The target was human Ubiquitin-like protein 5.

Target sequence: MIEVVCNDRLGKKVRVKCNTDDTIGDLKKLIAAQTGTRWNKIVLKKWYTIFKDHVSLGDYEIHDGMNLELYYQ

Starting minibinder: SNEELEAIEKELQRELFAKEEKFPKIMQKSVDELKKELEKFLRLQEKLEKAIERGSKKARKMLRILVRLVEAIQEKIRAQ

Co-folded model of the target and the binder:
């Protein structure tokens, strides 16, 4: 169980508890539930990496307390 | 393709050696050189992401290495 911090363009933080075996798609669905948005409209980035839905958090080396950039398309 | 994965593996093996000696080599590279390497590794990252979608377990292991390398390069560029 880890917590990731998703920062949107307005500076609002969305904190999500998840597992490293979860995919980015699973994380988007958790964010969507928390924010009332559609998961497939969510884009997650860190610096120049755009995270792909089918890849696990662990395979991207996403760890507890990591900050992710949250965008809505 | 298997040929693409072999090429990526060779590139990562070379960078793993550079990562073990990373501070001298990274500190000597210009920001422009680091930006070009970053573009290359982000393209390789995309190829690994596609291979993972096709079920490659080898690509998963390679991605973990590449993500750490990409982060190290990005941190060096930011520090300039």
């Amino acid at each position: 169980m880890i917590e990731v911090v998703c920062n949107d363009r307005l500076g609002k933080k969305v904190r999500v508890k998840c597992n490293t075996d979860d995919t980015i798609g699973d994380l988007k669905k958790l964010i969507a539930a928390q924010t009332g948005t559609r998961w497939n409209k969510i884009v997650l980035k860190k610096w120049y990496t755009i995270f792909k839905d089918h890849v696990s958090l662990g395979d991207y080396e996403i760890h507890d307390g990591m900050n992710l950039e949250l965008y809505y398309q | 393709s298997n040929e693409e994965l072999e090429a990526i593996e060779k590139e990562l093996q070379r960078e793993l050696f550079a990562k073990e000696e990373k501070f001298p080599k990274i500190m000597q590279k210009s920001v422009d050189e680091l930006k070009k390497e970053l573009e290359k590794f982000l393209r390789l990252q995309e190829k690994l992401e596609k291979a993972i979608e096709r079920g490659s377990k080898k690509a998963r292991k390679m991605l973990r290495i590449l993500v750490r390398l990409v982060e190290a390069i990005q941190e060096k560029i930011r520090a300039q």

All structures, and every judgement of whether a substitution strengthened, weakened or preserved binding, came from computation rather than measurement.

## Step 1: R64N

Upon R64N, the complex was predicted to form less readily, so the starting design remained the template. On binder helix 3, R64 had lain against target D59 and E61 and formed a salt bridge with D59. Asparagine still touched both and hydrogen-bonded to the D59 backbone, but the salt bridge was gone. Elsewhere, binder E71 gained contact with target W47, and binder V67 lost contact with target E61. A neutral amide seemed a poor replacement for a positive charge beside this acidic patch.

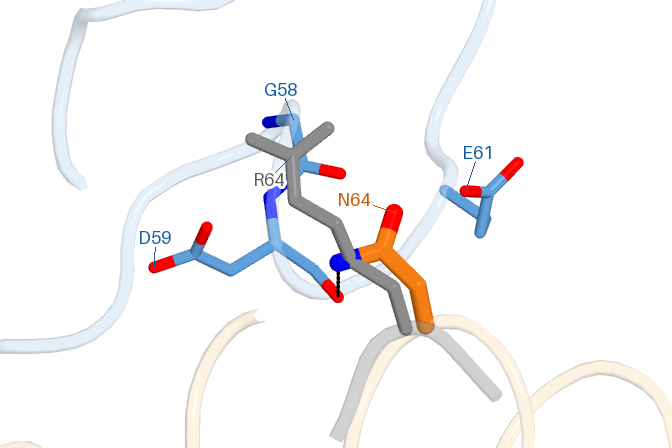
R64N beside target G58, D59 and E61, with the old side chain in gray, the new one in orange and target residues in blue. The close-ups each come from a single predicted structure, whose polar contacts are dashed; the text follows the consensus of the predictions, so the two can differ.

## Step 2: E53H

According to the prediction, E53H likely diminished binding, and it was dropped. Glutamate and histidine at this helix 2 position both rested against target H54, so the local contact did not explain the decline. The salt bridge between binder R68 and target E61 disappeared, however, which may have contributed.

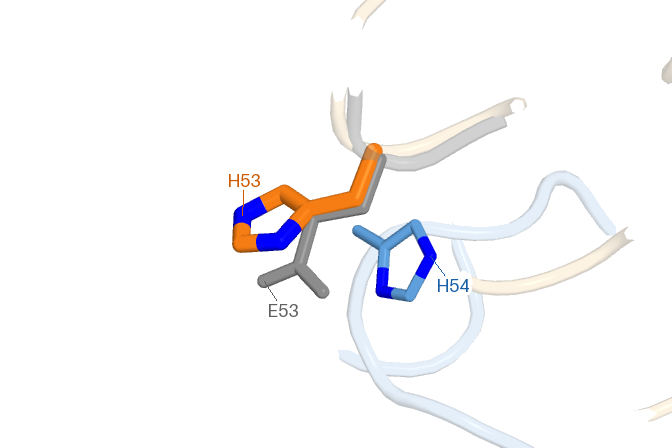
Binder substitution E53H next to target H54.

## Step 3: E75V

With E75V on the binder, predicted affinity roughly matched that of the template, which was retained. Valine on helix 3 met target W47 just as glutamate had. The indole ring apparently accepted either a small branched hydrocarbon or the aliphatic stem of glutamate, suggesting that the charge mattered little here.

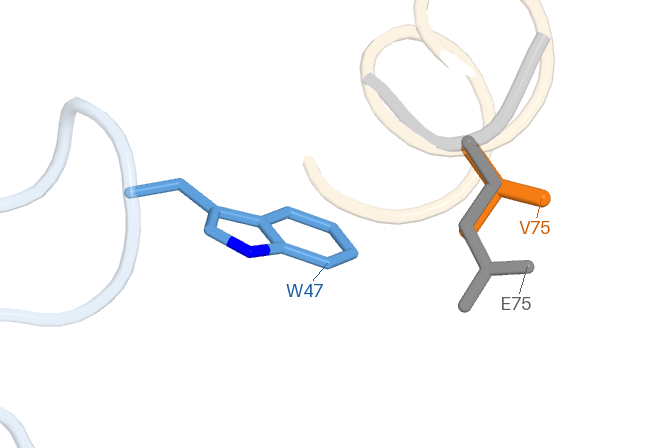
Binder substitution E75V with target W47.

## Step 4: E3A

Under the E3A variant, the modelled interaction was essentially unaffected, and the substitution was not kept. Neither residue at this helix 1 position made lasting contact with the target. New contacts appeared elsewhere, from binder I52 to target V55 and from binder E71 to target W47, without evident benefit.

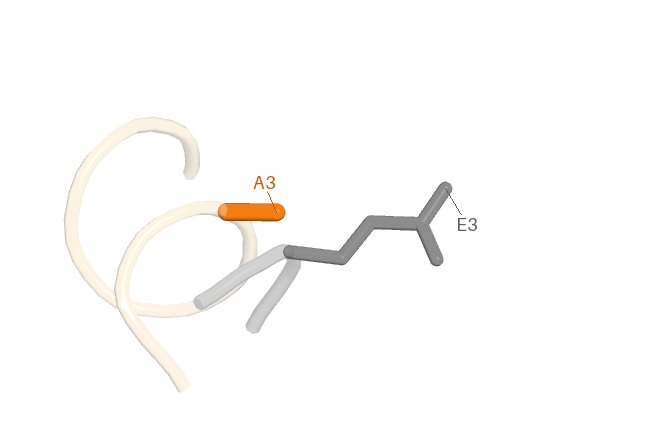
Binder substitution E3A, with no target residue near enough to draw.

## Step 5: Q45E

Swapping in Q45E was predicted to leave a far weaker binder, and the template stood. On helix 2, Q45 had only grazed target T49 and Y60. The variant could not be placed reliably on the target, so its contacts were unknown. Glutamate is about the size of glutamine but is charged and lacks its hydrogen-bond donor. The missing donor, or an acid poorly accommodated at the interface, might explain why so light a contact proved so sensitive.

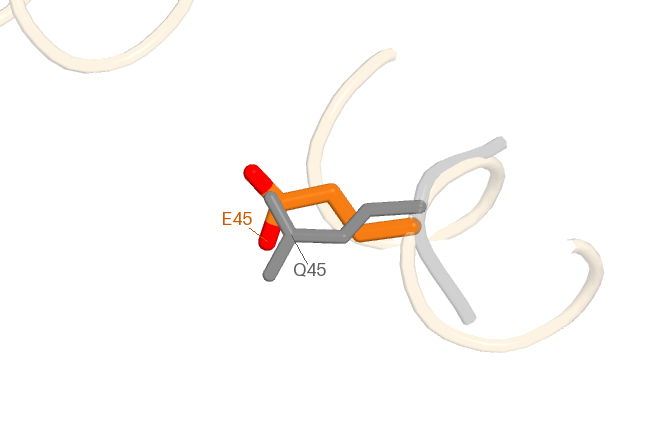
Q45E with the template superposed on the variant and no target residue within drawing distance.

## Step 6: E53T, R64T and Q74V

Upon combining E53T, R64T and Q74V, the complex was predicted to form far less readily, and none was carried forward. In the template, binder E53 on helix 2 touched target H54. On helix 3, binder R64 engaged target D59 and E61, while binder Q74 lay against target W47 and Y48. No dependable arrangement emerged for the variant. Removing the R64 salt bridge was a plausible cost, as was putting β-branched residues into helices, but the individual effects could not be separated.

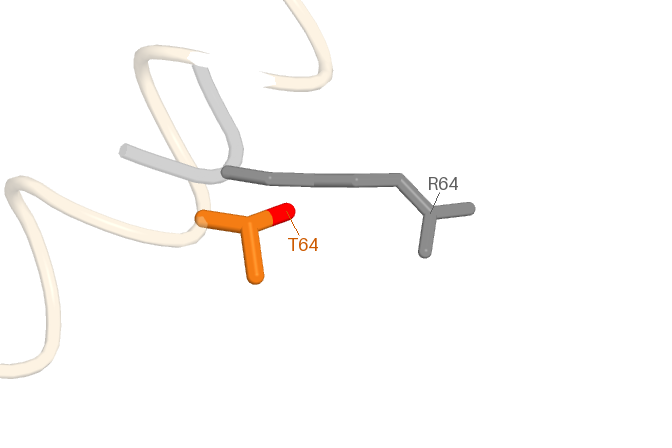
R64T with the template overlaid on the variant and no target residue close enough to show.

## Step 7: Q74S

By the prediction, Q74S likely enhanced binding slightly, and this variant became the template. Serine on helix 3 kept the contacts that glutamine had made with target W47 and Y48, and binder L42 now also reached target Y48. The smaller side chain may have let these bulky aromatic rings settle more comfortably against the binder.

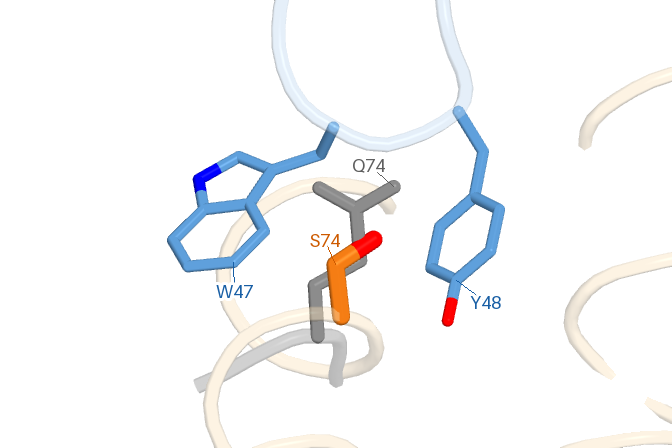
Binder substitution Q74S beside target W47 and Y48.

## Step 8: R78Q

With R78Q on the binder, computed affinity stayed about level with the Q74S template, which was retained. Near the end of helix 3, glutamine preserved arginine's contact with target W47 and added a hydrogen bond to target Y48. Meanwhile, binder L42 parted from target Y48, and binder E49 lost its packing against target V55 and Y60. The gain and losses may have cancelled.

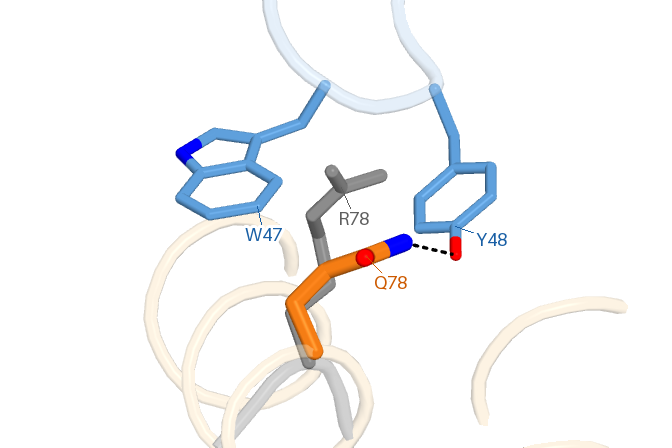
Binder substitution R78Q with target W47 and Y48.

## Step 9: E49Y, R60K and V67R

Under the variant carrying E49Y, R60K and V67R, the modelled interaction was strongly disfavoured, and the set was discarded. Binder E49 on helix 2 had nestled against target K52, V55 and Y60, hydrogen-bonding to Y60 and the backbone of target H54. On helix 3, binder R60 had formed a salt bridge with target D59, and binder V67 had touched target Y60. The variant's placement was too uncertain to interpret. Either losing the carboxylate at 49 or putting a charge at the nonpolar 67 site could have hurt, and lysine might not have reproduced arginine's geometry.

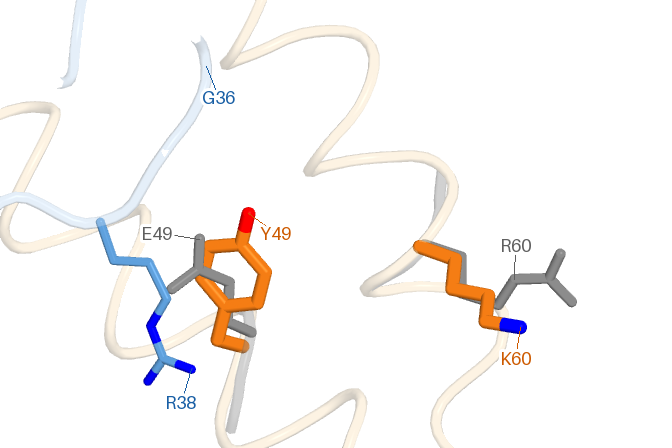
E49Y and R60K with target G36 and R38, the template superposed on the variant.

## Step 10: E49F

Swapping in E49F alone gave a far weaker predicted binder, so E49 stayed. No trustworthy complex emerged. A phenyl ring could not accept the hydrogen bonds that glutamate had received from target Y60 and the H54 backbone, nor complement the positive charge of target K52. This suggested that the site depended on polar recognition, although the ring may also have been too bulky.

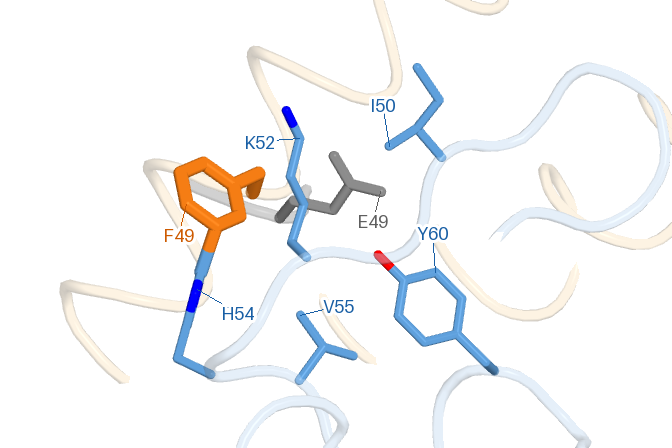
Binder substitution E49F among target I50, K52, H54, V55 and Y60.

## Step 11: L38Y, E49Y and R60Y

Upon introducing L38Y, E49Y and R60Y, the complex was expected to form far less readily, and the template was unchanged. Binder L38 on helix 2 had leaned on target Y48, binder E49 had hydrogen-bonded to target H54 and Y60, and binder R60 had paired with target D59. The tyrosines could not be assigned reliable contacts. The result fitted the earlier losses with an aromatic residue at binder position 49, though extra bulk at 38 or the missing charge at 60 could also have contributed.

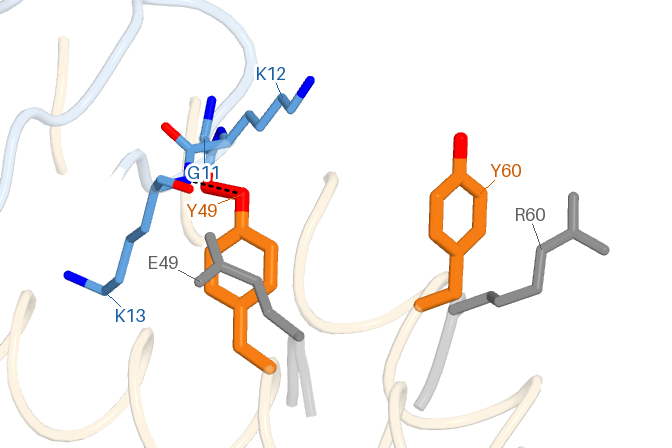
E49Y and R60Y with target G11, K12 and K13, the template overlaid on the variant.

## Step 12: R60H, L63K and R64L

According to the prediction, R60H, L63K and R64L together likely diminished binding greatly, and they were dropped. On helix 3, binder R60 and R64 had both formed salt bridges with target D59, while binder L63 lay against target D59 and Y60. The variant had no well-defined position on the target. It had lost both arginines and gained a charge at a hydrophobic contact, which probably spoiled the match to this surface, though no single substitution could be blamed.

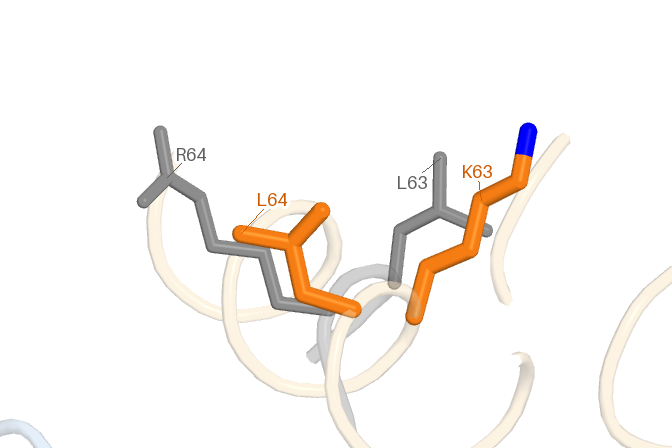
R64L and L63K with the template superposed on the variant and no target residue near enough to draw.

## Step 13: S30N, K58P and I73V

With S30N, K58P and I73V on the binder, predicted affinity increased, and all three joined Q74S in the template. Position 30 lay in a loop and positions 58 and 73 in helix 3, and none touched the target consistently before or after. Contacts from binder L42 to target Y48 and from binder E49 to target V55 were lost, so the interface did not explain the gain. An effect on the binder's own fold was possible, since proline can suit the start of a helix, but no substitution was tested alone.

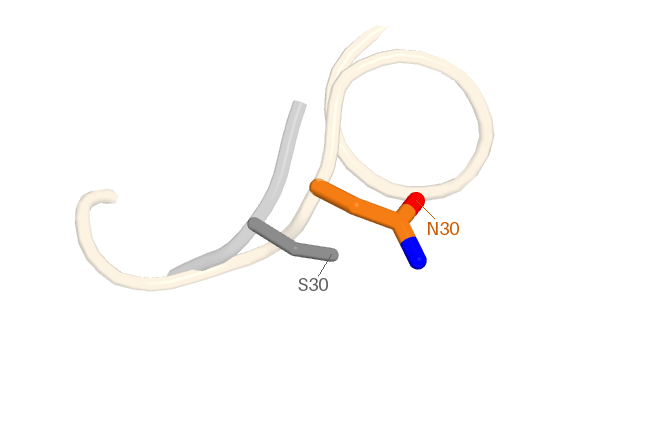
Binder substitution S30N, with no target residue within drawing distance.

## Step 14: R78H

Under the R78H variant, the computed interaction was largely unaffected, and arginine was kept. In this template, R78 on helix 3 touched target W47 and Y48. Histidine reached only W47, while binder L42 regained contact with target Y48. As with R78Q, the position appeared to tolerate another polar residue that still lay against the tryptophan.

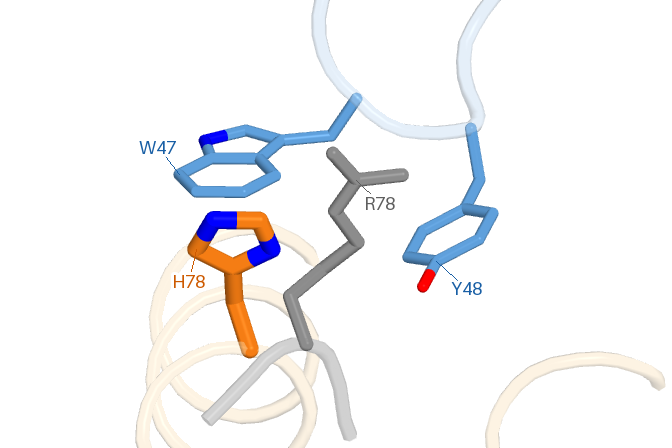
Binder substitution R78H beside target W47 and Y48.

## Step 15: V67M

Swapping in V67M was predicted to leave a slightly stronger binder, and the substitution was adopted. On helix 3, valine had touched only target Y60, whereas methionine extended to target T49 and E61 as well. Its longer, flexible side chain probably filled the space around the tyrosine more fully while keeping the site nonpolar.

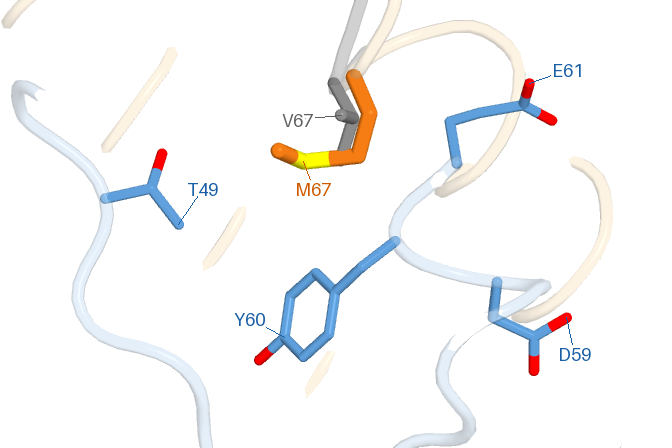
Binder substitution V67M with target T49, D59, Y60 and E61.

## Final design

The best design carried S30N, K58P, V67M, I73V and Q74S. It was predicted to bind far better than the starting design, with a confidently modelled interface.

Final sequence: SNEELEAIEKELQRELFAKEEKFPKIMQKNVDELKKELEKFLRLQEKLEKAIERGSKPARKMLRILMRLVEAVSEKIRAQ

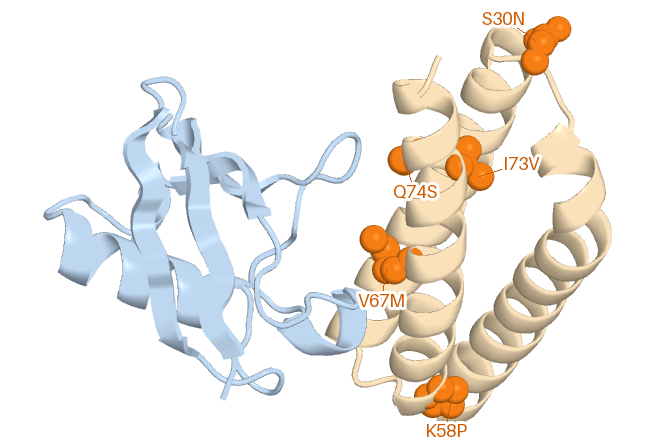
The whole final complex, with the target in pale blue, the binder in pale orange and side chains that differ from the start as orange spheres.

## What the target wanted from a binder

On binder helix 2, the predictions favoured glutamate at 49, hydrogen-bonded to target Y60 and the H54 backbone, and neutral glutamine at 45, which hydrogen-bonded to target T49 in the final complex. Binder L38 and E53 flanked them, meeting target Y48 and H54 respectively.

On helix 3, they favoured arginines at 60, 64 and 68 facing target D59 and E61, although only R64 was tested alone. Nonpolar binder L63 and M67 covered target Y60, with methionine slightly preferred over valine. Against target W47 and Y48, a small serine at binder position 74 helped slightly, while 75 and 78 tolerated the replacements tried. Positions outside the interface also improved the prediction as a group.

The predictions argued most strongly against an aromatic residue at binder position 49 or an acid at 45, and also against histidine at 53 or giving up the salt bridge at 64. Every variant that replaced several interface residues at once was predicted to bind far worse.